# Ranking minibinder variants against DNA-3-methyladenine glycosylase II

## The starting design

The starting design is a 93-residue helical minibinder set against DNA-3-methyladenine glycosylase II, a DNA repair enzyme, from Actinomycetes.

Target sequence: MPGALDAHELVVRALVGQQVSVASARTALGRLAEALGEPLGTTGRPGPAPIDADGPRRLFPTPAAIAAEGASVLRGPAARIRTIVDVCARLASGDLVVAPERERHELRADLLAVPGIGPWTAGYLAMRVTREPDELLVSDLALRNGAARLGLPADQRGLAERGAAWAPWRSYASMHLWRAASA

Starting binder: SYHFIDFEYQARFFRSVLNFARRMARSGESPMRYLRSLEELASSILDMLEREYEELEAEGDPEDEEELRQYRSLIRLAEKALRALRRVIRAKS

The predicted pose of the binder on its target:
Amino acid sequence: MPGALDAHELVVRALVGQQVSVASARTALGRLAEALGEPLGTTGRPGPAPIDADGPRRLFPTPAAIAAEGASVLRGPAARIRTIVDVCARLASGDLVVAPERERHELRADLLAVPGIGPWTAGYLAMRVTREPDELLVSDLALRNGAARLGLPADQRGLAERGAAWAPWRSYASMHLWRAASA
Amino acid sequence: SYHFIDFEYQARFFRSVLNFARRMARSGESPMRYLRSLEELASSILDMLEREYEELEAEGDPEDEEELRQYRSLIRLAEKALRALRRVIRAKS
């Protein structure tokens, strides 16, 4: 993925996608974009795609917009809505910094500290936002728990040694282990 | 249970494995240990995708049809990548 995808958009997409179907996530994201997104056209391209083909084409809404008005647009369990709105408020204020230059372990820890963000989502975002270097994050307890569930070494040294042969795909191995831990 | 899948991210992995296997088939040299470890990782990921697909399919919810299609597409790509990698492994063993 080129760096044009906004890291904040990834955060919102991941949060909205937690524990719901792809169809439900797409519907919710569409509602957010339709209600709160800026109209497409600031790029100098006239005449958007047909407006009626799953709603109008719009830019993804800012964290500030979602923090201010997301609760009136989002549907579903109140706790999930509060999580999305709270994360967006933290992004808008700068209390939570989600940016490609962050150190991956620190970013994951900051994300995981937010109520409602679980280990898989925090790991996924940290890897995607920092552009997925070849890294197996063996210091992470949830990752080691996933390794144990797959019959792999669960101590840091043993897992690092086993994973050395996975280069240059160790980010993908990390994601796999986090998914195994969540199952 | 808690889950989120990024089908494009996972597809990127398997496309990378497929491209690697094709390079190895044409002119590549790689230690057998490395090839076997990659095959095991890719196979482990595919196994998980298949289990997830089966669980989702068994629920029978019509809202899941797009997600099921994405799983099937990803599983087909993963199978293609693994077949290519396994051919390289057989040719070198």

All structures and effects on binding described here are computed predictions, not laboratory measurements.

The binder's N-terminal loop lays Tyr2, Phe4 and Asp6 across the region around target Trp120 and Tyr124. Helix 1 gathers Phe13, Ser16 and Phe20 around target Trp169. Helix 2 runs past target Trp166 and His176, flanked by salt bridges to target Arg162 and Arg179, while helix 3 reaches target Val22 and Arg26.

Each trial makes substitutions in the template, the best binder so far.

## Trial 1: I5P + V17A

Judged against the template, this variant's predicted hold is far looser. Both original residues only graze the target. Pro5 now meets target Val22, but Ala17 has no steady partner, and binder Leu38 and Met48 lose target Trp169 and His176, respectively. A stiffened loop or a smaller helix side chain could be responsible.

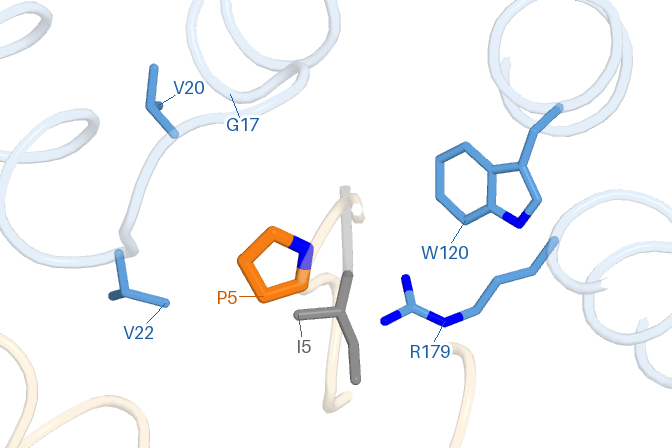
I5P near target Val22, Trp120 and Arg179, with the old side chain gray, the new one orange and target residues blue. Only one of the repeated predictions is pictured each time, with dashes for its possible hydrogen bonds; only those that persist from model to model count as bonds in the text.

## Trial 2: F13I + L38M

Computed affinity after F13I + L38M stands far below the template's. Phe13 and Leu38 both rest against target Trp169, and Phe13 also against target Tyr172. The variant cannot be placed reliably, so lost aromatic packing is only a possible explanation.

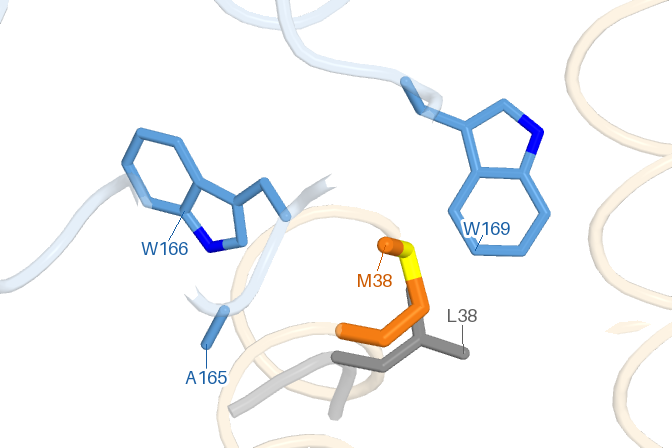
L38M beside target Ala165, Trp166 and Trp169.

## Trial 3: F7W

Within the binder, F7W leaves predicted affinity about the same. Either ring merely brushes target Val22, suggesting that the extra bulk finds little to bury. Binder Phe4 loses its backbone hydrogen bond to target Arg179 at no evident cost.

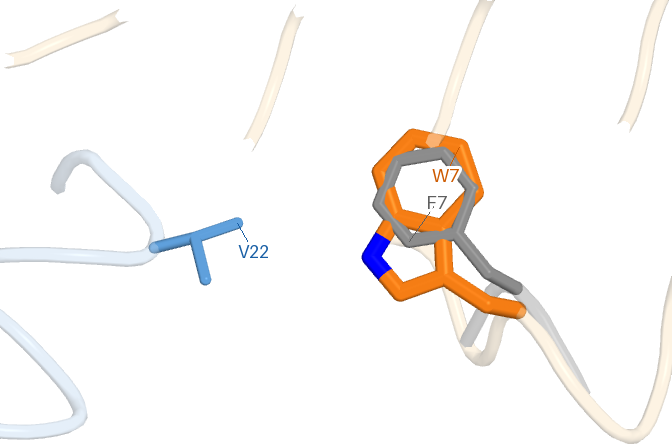
F7W beside target Val22.

## Trial 4: F4L

The F4L variant is modelled to associate about as readily as the template. Phe4 lies against target Ala14, Gly17, Trp120 and Tyr124, whereas Leu4 meets target Ala25. A new salt bridge from binder Glu67 to target Arg26 may offset the lost loop contacts. The template keeps Phe4.

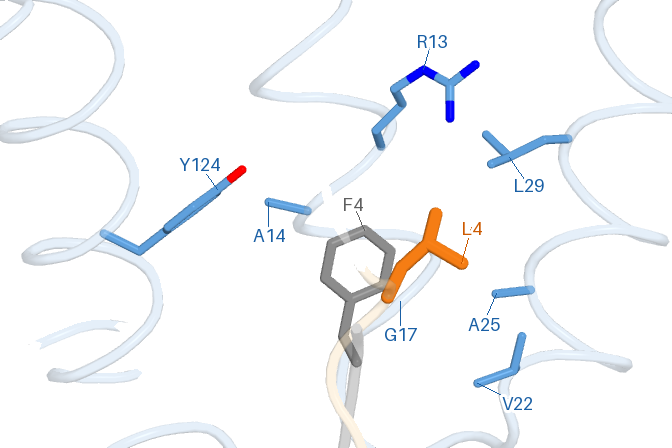
F4L among target Ala14, Gly17, Ala25 and Tyr124.

## Trial 5: L41F

For L41F, the computed verdict is a large loss. Leu41, in helix 2, fits against target Trp166 and Ala173. Phe41 keeps both and adds target His176, against which binder Ser44 stops packing. The ring may crowd a site sized for leucine: more contacts need not mean a better fit.

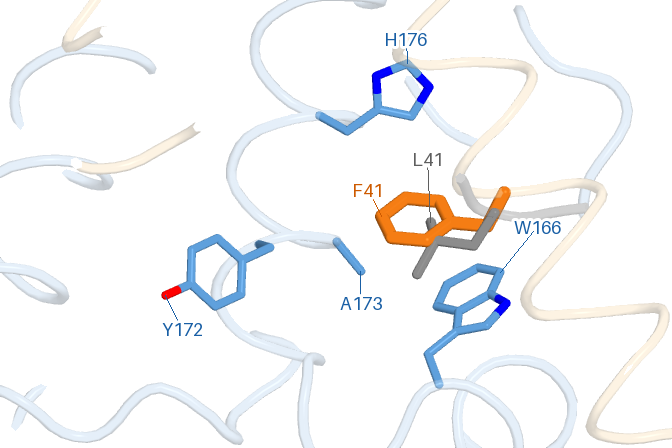
L41F among target Trp166, Ala173 and His176.

## Trial 6: Y2H + Y9W

Given Y2H + Y9W, binding is expected to improve. Tyr2 hydrogen-bonds to target Gln18 and Thr121; His2 instead pairs backbone to backbone with target Gln19 and bonds to the backbone of target Val20. Trp9 keeps the tyrosine's contacts with target Arg128, Tyr172 and Met175, but not Glu132. Backbone pairing may steady the loop, though neither substitution is tested alone. Both enter the template.

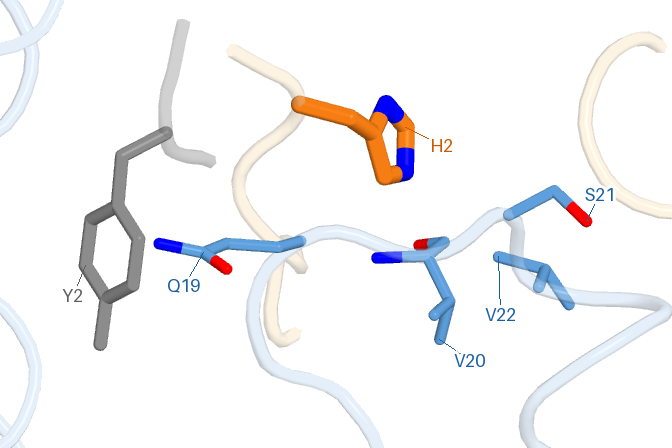
Y2H near target Gln19, Val20 and Ser21, with the old binder laid onto the new pose.

## Trial 7: L41F + E52M

Compared with the new template, this variant's predicted grip is much looser. Leucine's fit against target Trp166 and Ala173 is again at stake, and neutral methionine cannot reproduce Glu52's salt bridge to target Arg179. No dependable pose emerges. Since L41F alone is already damaging, the cost of E52M is unknown.

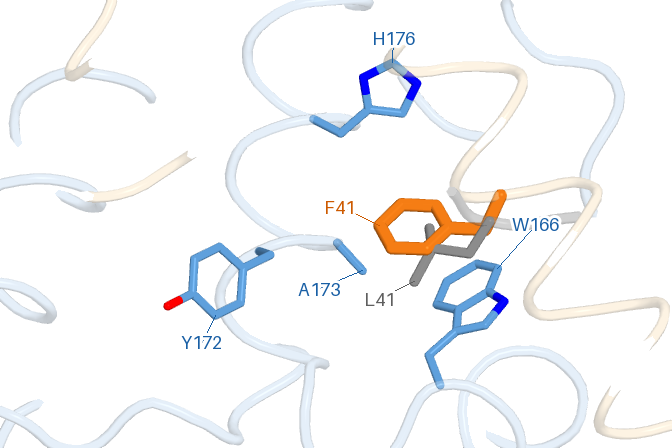
L41F with target Trp166, Tyr172, Ala173 and His176.

## Trial 8: F4D + L38V

Modelled affinity after F4D + L38V falls below the template's. Asp4 gives up phenylalanine's packing with target Ala14, Gly17 and Tyr124, and the binder shifts. Val38 still reaches target Trp169. Because leucine is tolerated at position 4, a charge on this largely nonpolar patch is a plausible cause.

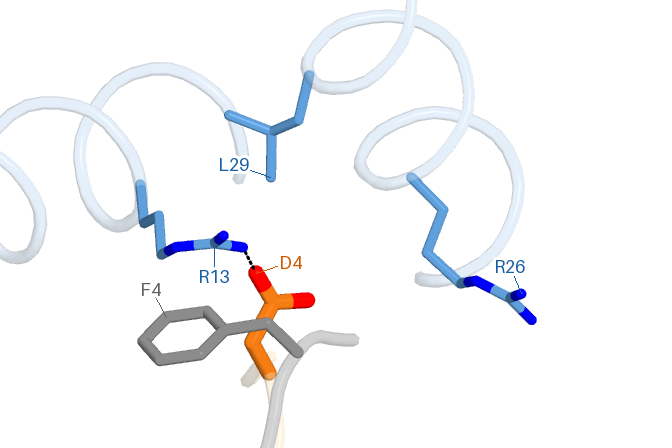
F4D with target Arg13, Arg26 and Leu29, the old binder overlaid on the new pose.

## Trial 9: E8V + S44K + Q70P

Together, these substitutions sharply decrease predicted affinity. In the template, Glu8 has no steady target partner, Ser44 hydrogen-bonds to target His176, and Gln70 skims target Val22. The variant's placement is uncertain. A long lysine may not fit where serine does, and proline may disrupt helix 3.

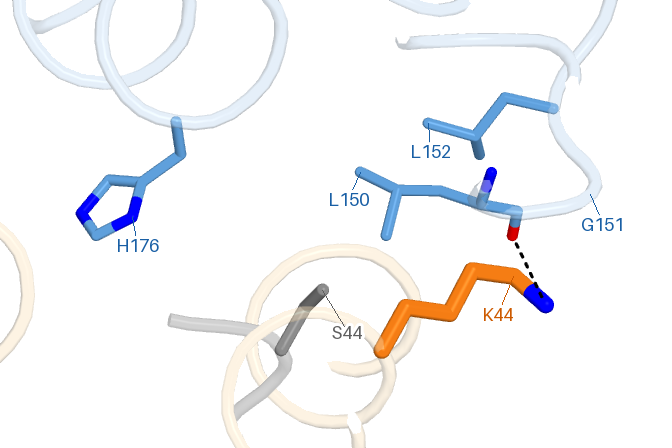
S44K near target Leu150, Leu152 and His176.

## Trial 10: W9Y + S37G + Q70M

This variant is predicted to associate more readily than the template. Restored Tyr9 retains target Arg128, Tyr172 and Met175. Gly37 makes a backbone hydrogen bond to target Trp166, which serine hardly reaches, and Met70 settles against target Val22, a nonpolar partner likely to suit it better than glutamine. The contributions cannot be separated, and all three carry forward.

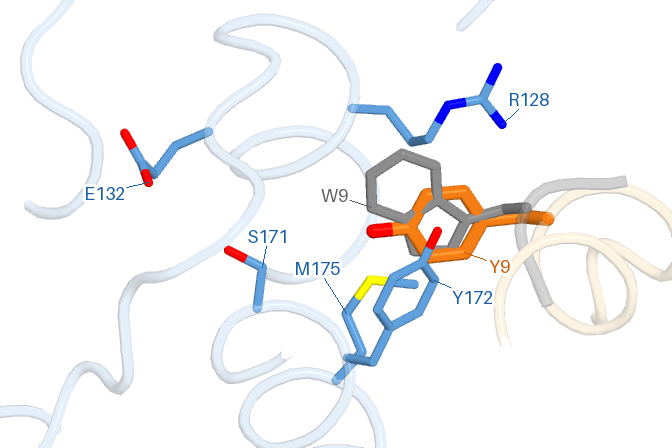
W9Y among target Arg128, Tyr172 and Met175.

## Trial 11: L38A

The computed verdict on L38A is a gain. Alanine still contacts target Trp169, and binder Val17 now joins it. Binder Arg33 gains target Ala165 and binder His3 bonds to the backbone of target Ser182, although Gly37's hydrogen bond goes. The smaller side chain may let the helices sit closer around the tryptophan. Ala38 joins the template.

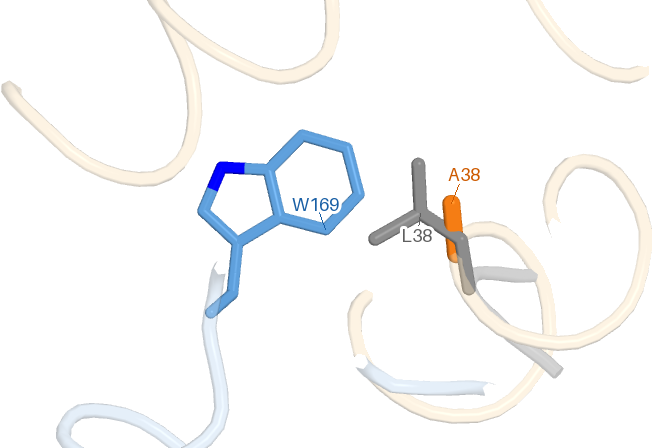
L38A beside target Trp169.

## Trial 12: D6L + Y9W

With D6L + Y9W, binding is expected to diminish. Leu6 trades aspartate's hydrogen bond to target Tyr124 and salt bridge to target Arg128 for packing against target Trp120 and Arg179. Trp9 touches more of the target than tyrosine does. As Trp9 also appears in an improved variant, the missing aspartate is the likelier cause.

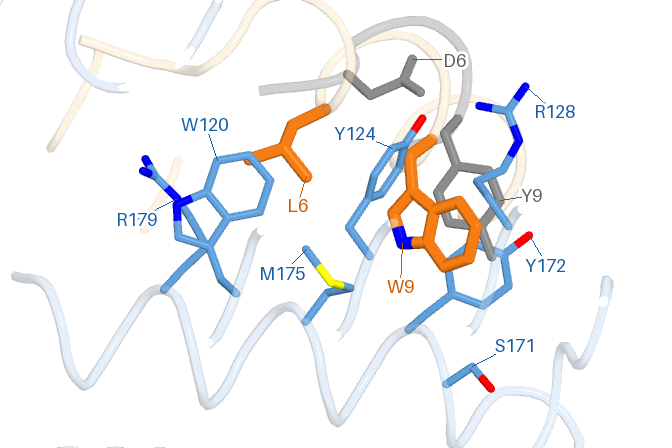
Y9W and D6L near target Trp120, Tyr124, Arg128 and Tyr172.

## Trial 13: F20W + E67R

Relative to the template, this variant's modelled hold is looser. Trp20 keeps phenylalanine's contact with target Trp169. Arg67 stays against target Val22 but lacks glutamate's hydrogen bond to its backbone. That loss, the reversed charge or the bulkier ring could each contribute.

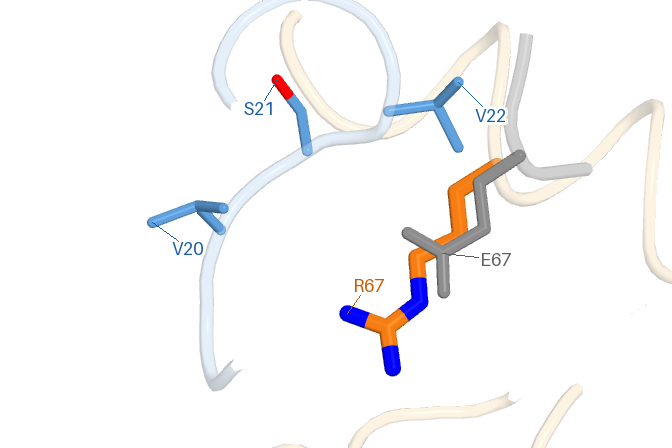
E67R near target Val20, Ser21 and Val22.

## Trial 14: I5V + Y9F + Y34Q

Predicted affinity after these substitutions lies below the template's. Val5 remains marginal at target Arg179, and Phe9 keeps tyrosine's partners. Gln34 exchanges packing against target Ala165 for a hydrogen bond to the backbone of target Ala167, while binder His3 loses its bond to target Ser182. These modest changes single out no cause.

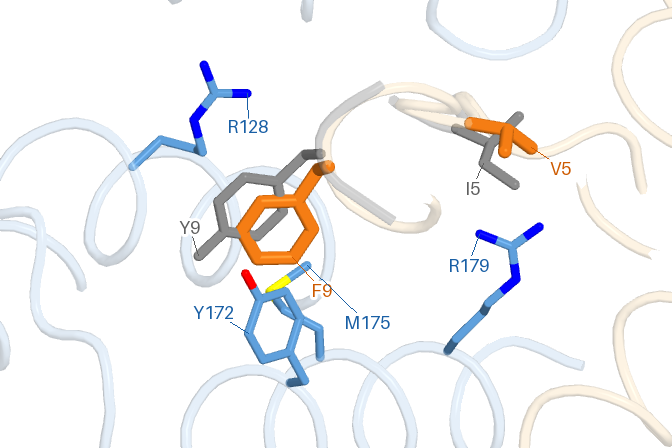
Y9F and I5V with target Arg128, Tyr172, Met175 and Arg179.

## Trial 15: G37Y

In helix 2, G37Y greatly decreases computed affinity. The template's Gly37 lies just within reach of target Ala165 and Trp166. Tyr37 leans on the former and makes a backbone hydrogen bond to the latter, but binder Glu40 stops packing against that tryptophan. There is probably too little room for a ring.

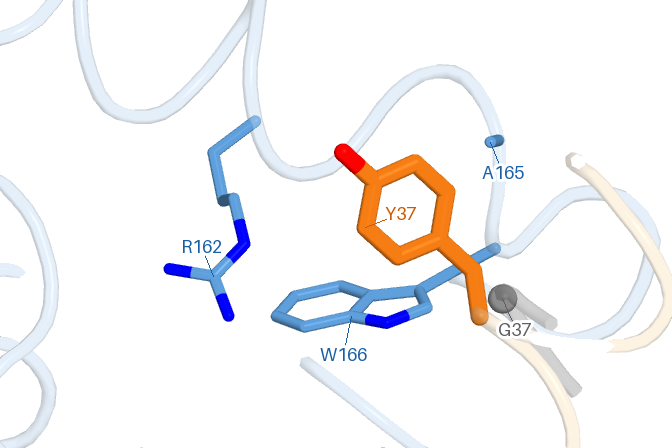
G37Y near target Arg162, Ala165 and Trp166.

## Trial 16: D6V + E40D + L41P

This variant is expected to associate far less readily than the template. Val6 loses aspartate's polar links to target Tyr124 and Arg128. The shorter Asp40 keeps the salt bridge to target Arg162 but loses target Trp166, while Pro41 loses target Ala173 and may distort helix 2. The binder shifts, and any of the three could contribute.

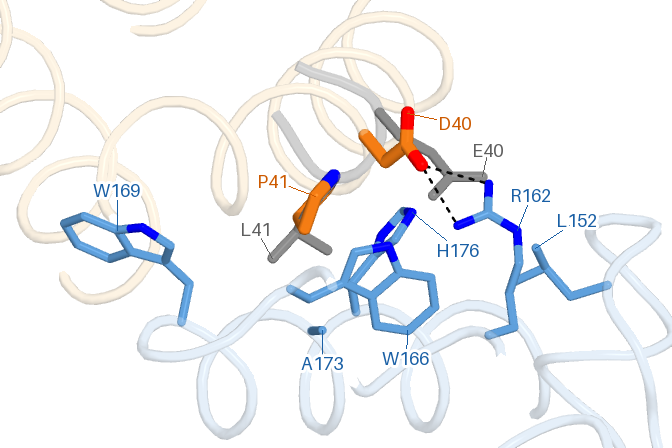
E40D and L41P among target Arg162, Trp166, Ala173 and His176.

## The resulting design

The best design is the template from trial 11, predicted to bind far better than the start, with a confidently modelled interface. Its net substitutions are Y2H + S37G + L38A + Q70M.

Final binder: SHHFIDFEYQARFFRSVLNFARRMARSGESPMRYLRGAEELASSILDMLEREYEELEAEGDPEDEEELRMYRSLIRLAEKALRALRRVIRAKS

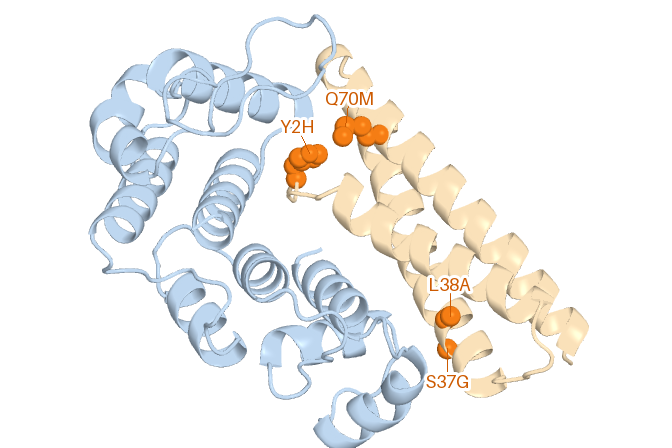
The whole final complex, with the target pale blue, the binder pale orange and side chains that differ from the start as orange spheres.

## What this target wants from a binder

The predictions favor a close, mostly nonpolar fit around target Trp169, supplied by binder Phe13, Val17, Phe20 and Ala38, with a hydrogen bond from Ser16. Along helix 2 they favor modest size: alanine over leucine at 38, glycine over tyrosine at 37, and leucine over phenylalanine at 41. These preferences are the best supported, since each comes from a single substitution.

The favored binder loop has His2 paired with the target backbone, a hydrophobic residue at 4, and Asp6 facing target Tyr124 and Arg128, followed by an aromatic residue at 9. Binder Glu40, Glu52 and Glu66 meet target arginines, binder Ser44 bonds to target His176, and binder Glu67 and Met70 cover target Val22.

The predictions argue against aromatic bulk at binder positions 37 and 41. With less certainty, because the substitutions come in groups, they also disfavor prolines at the interface, an acidic residue at 4, basic residues at 44 or 67, and the loss of Asp6 or Phe13.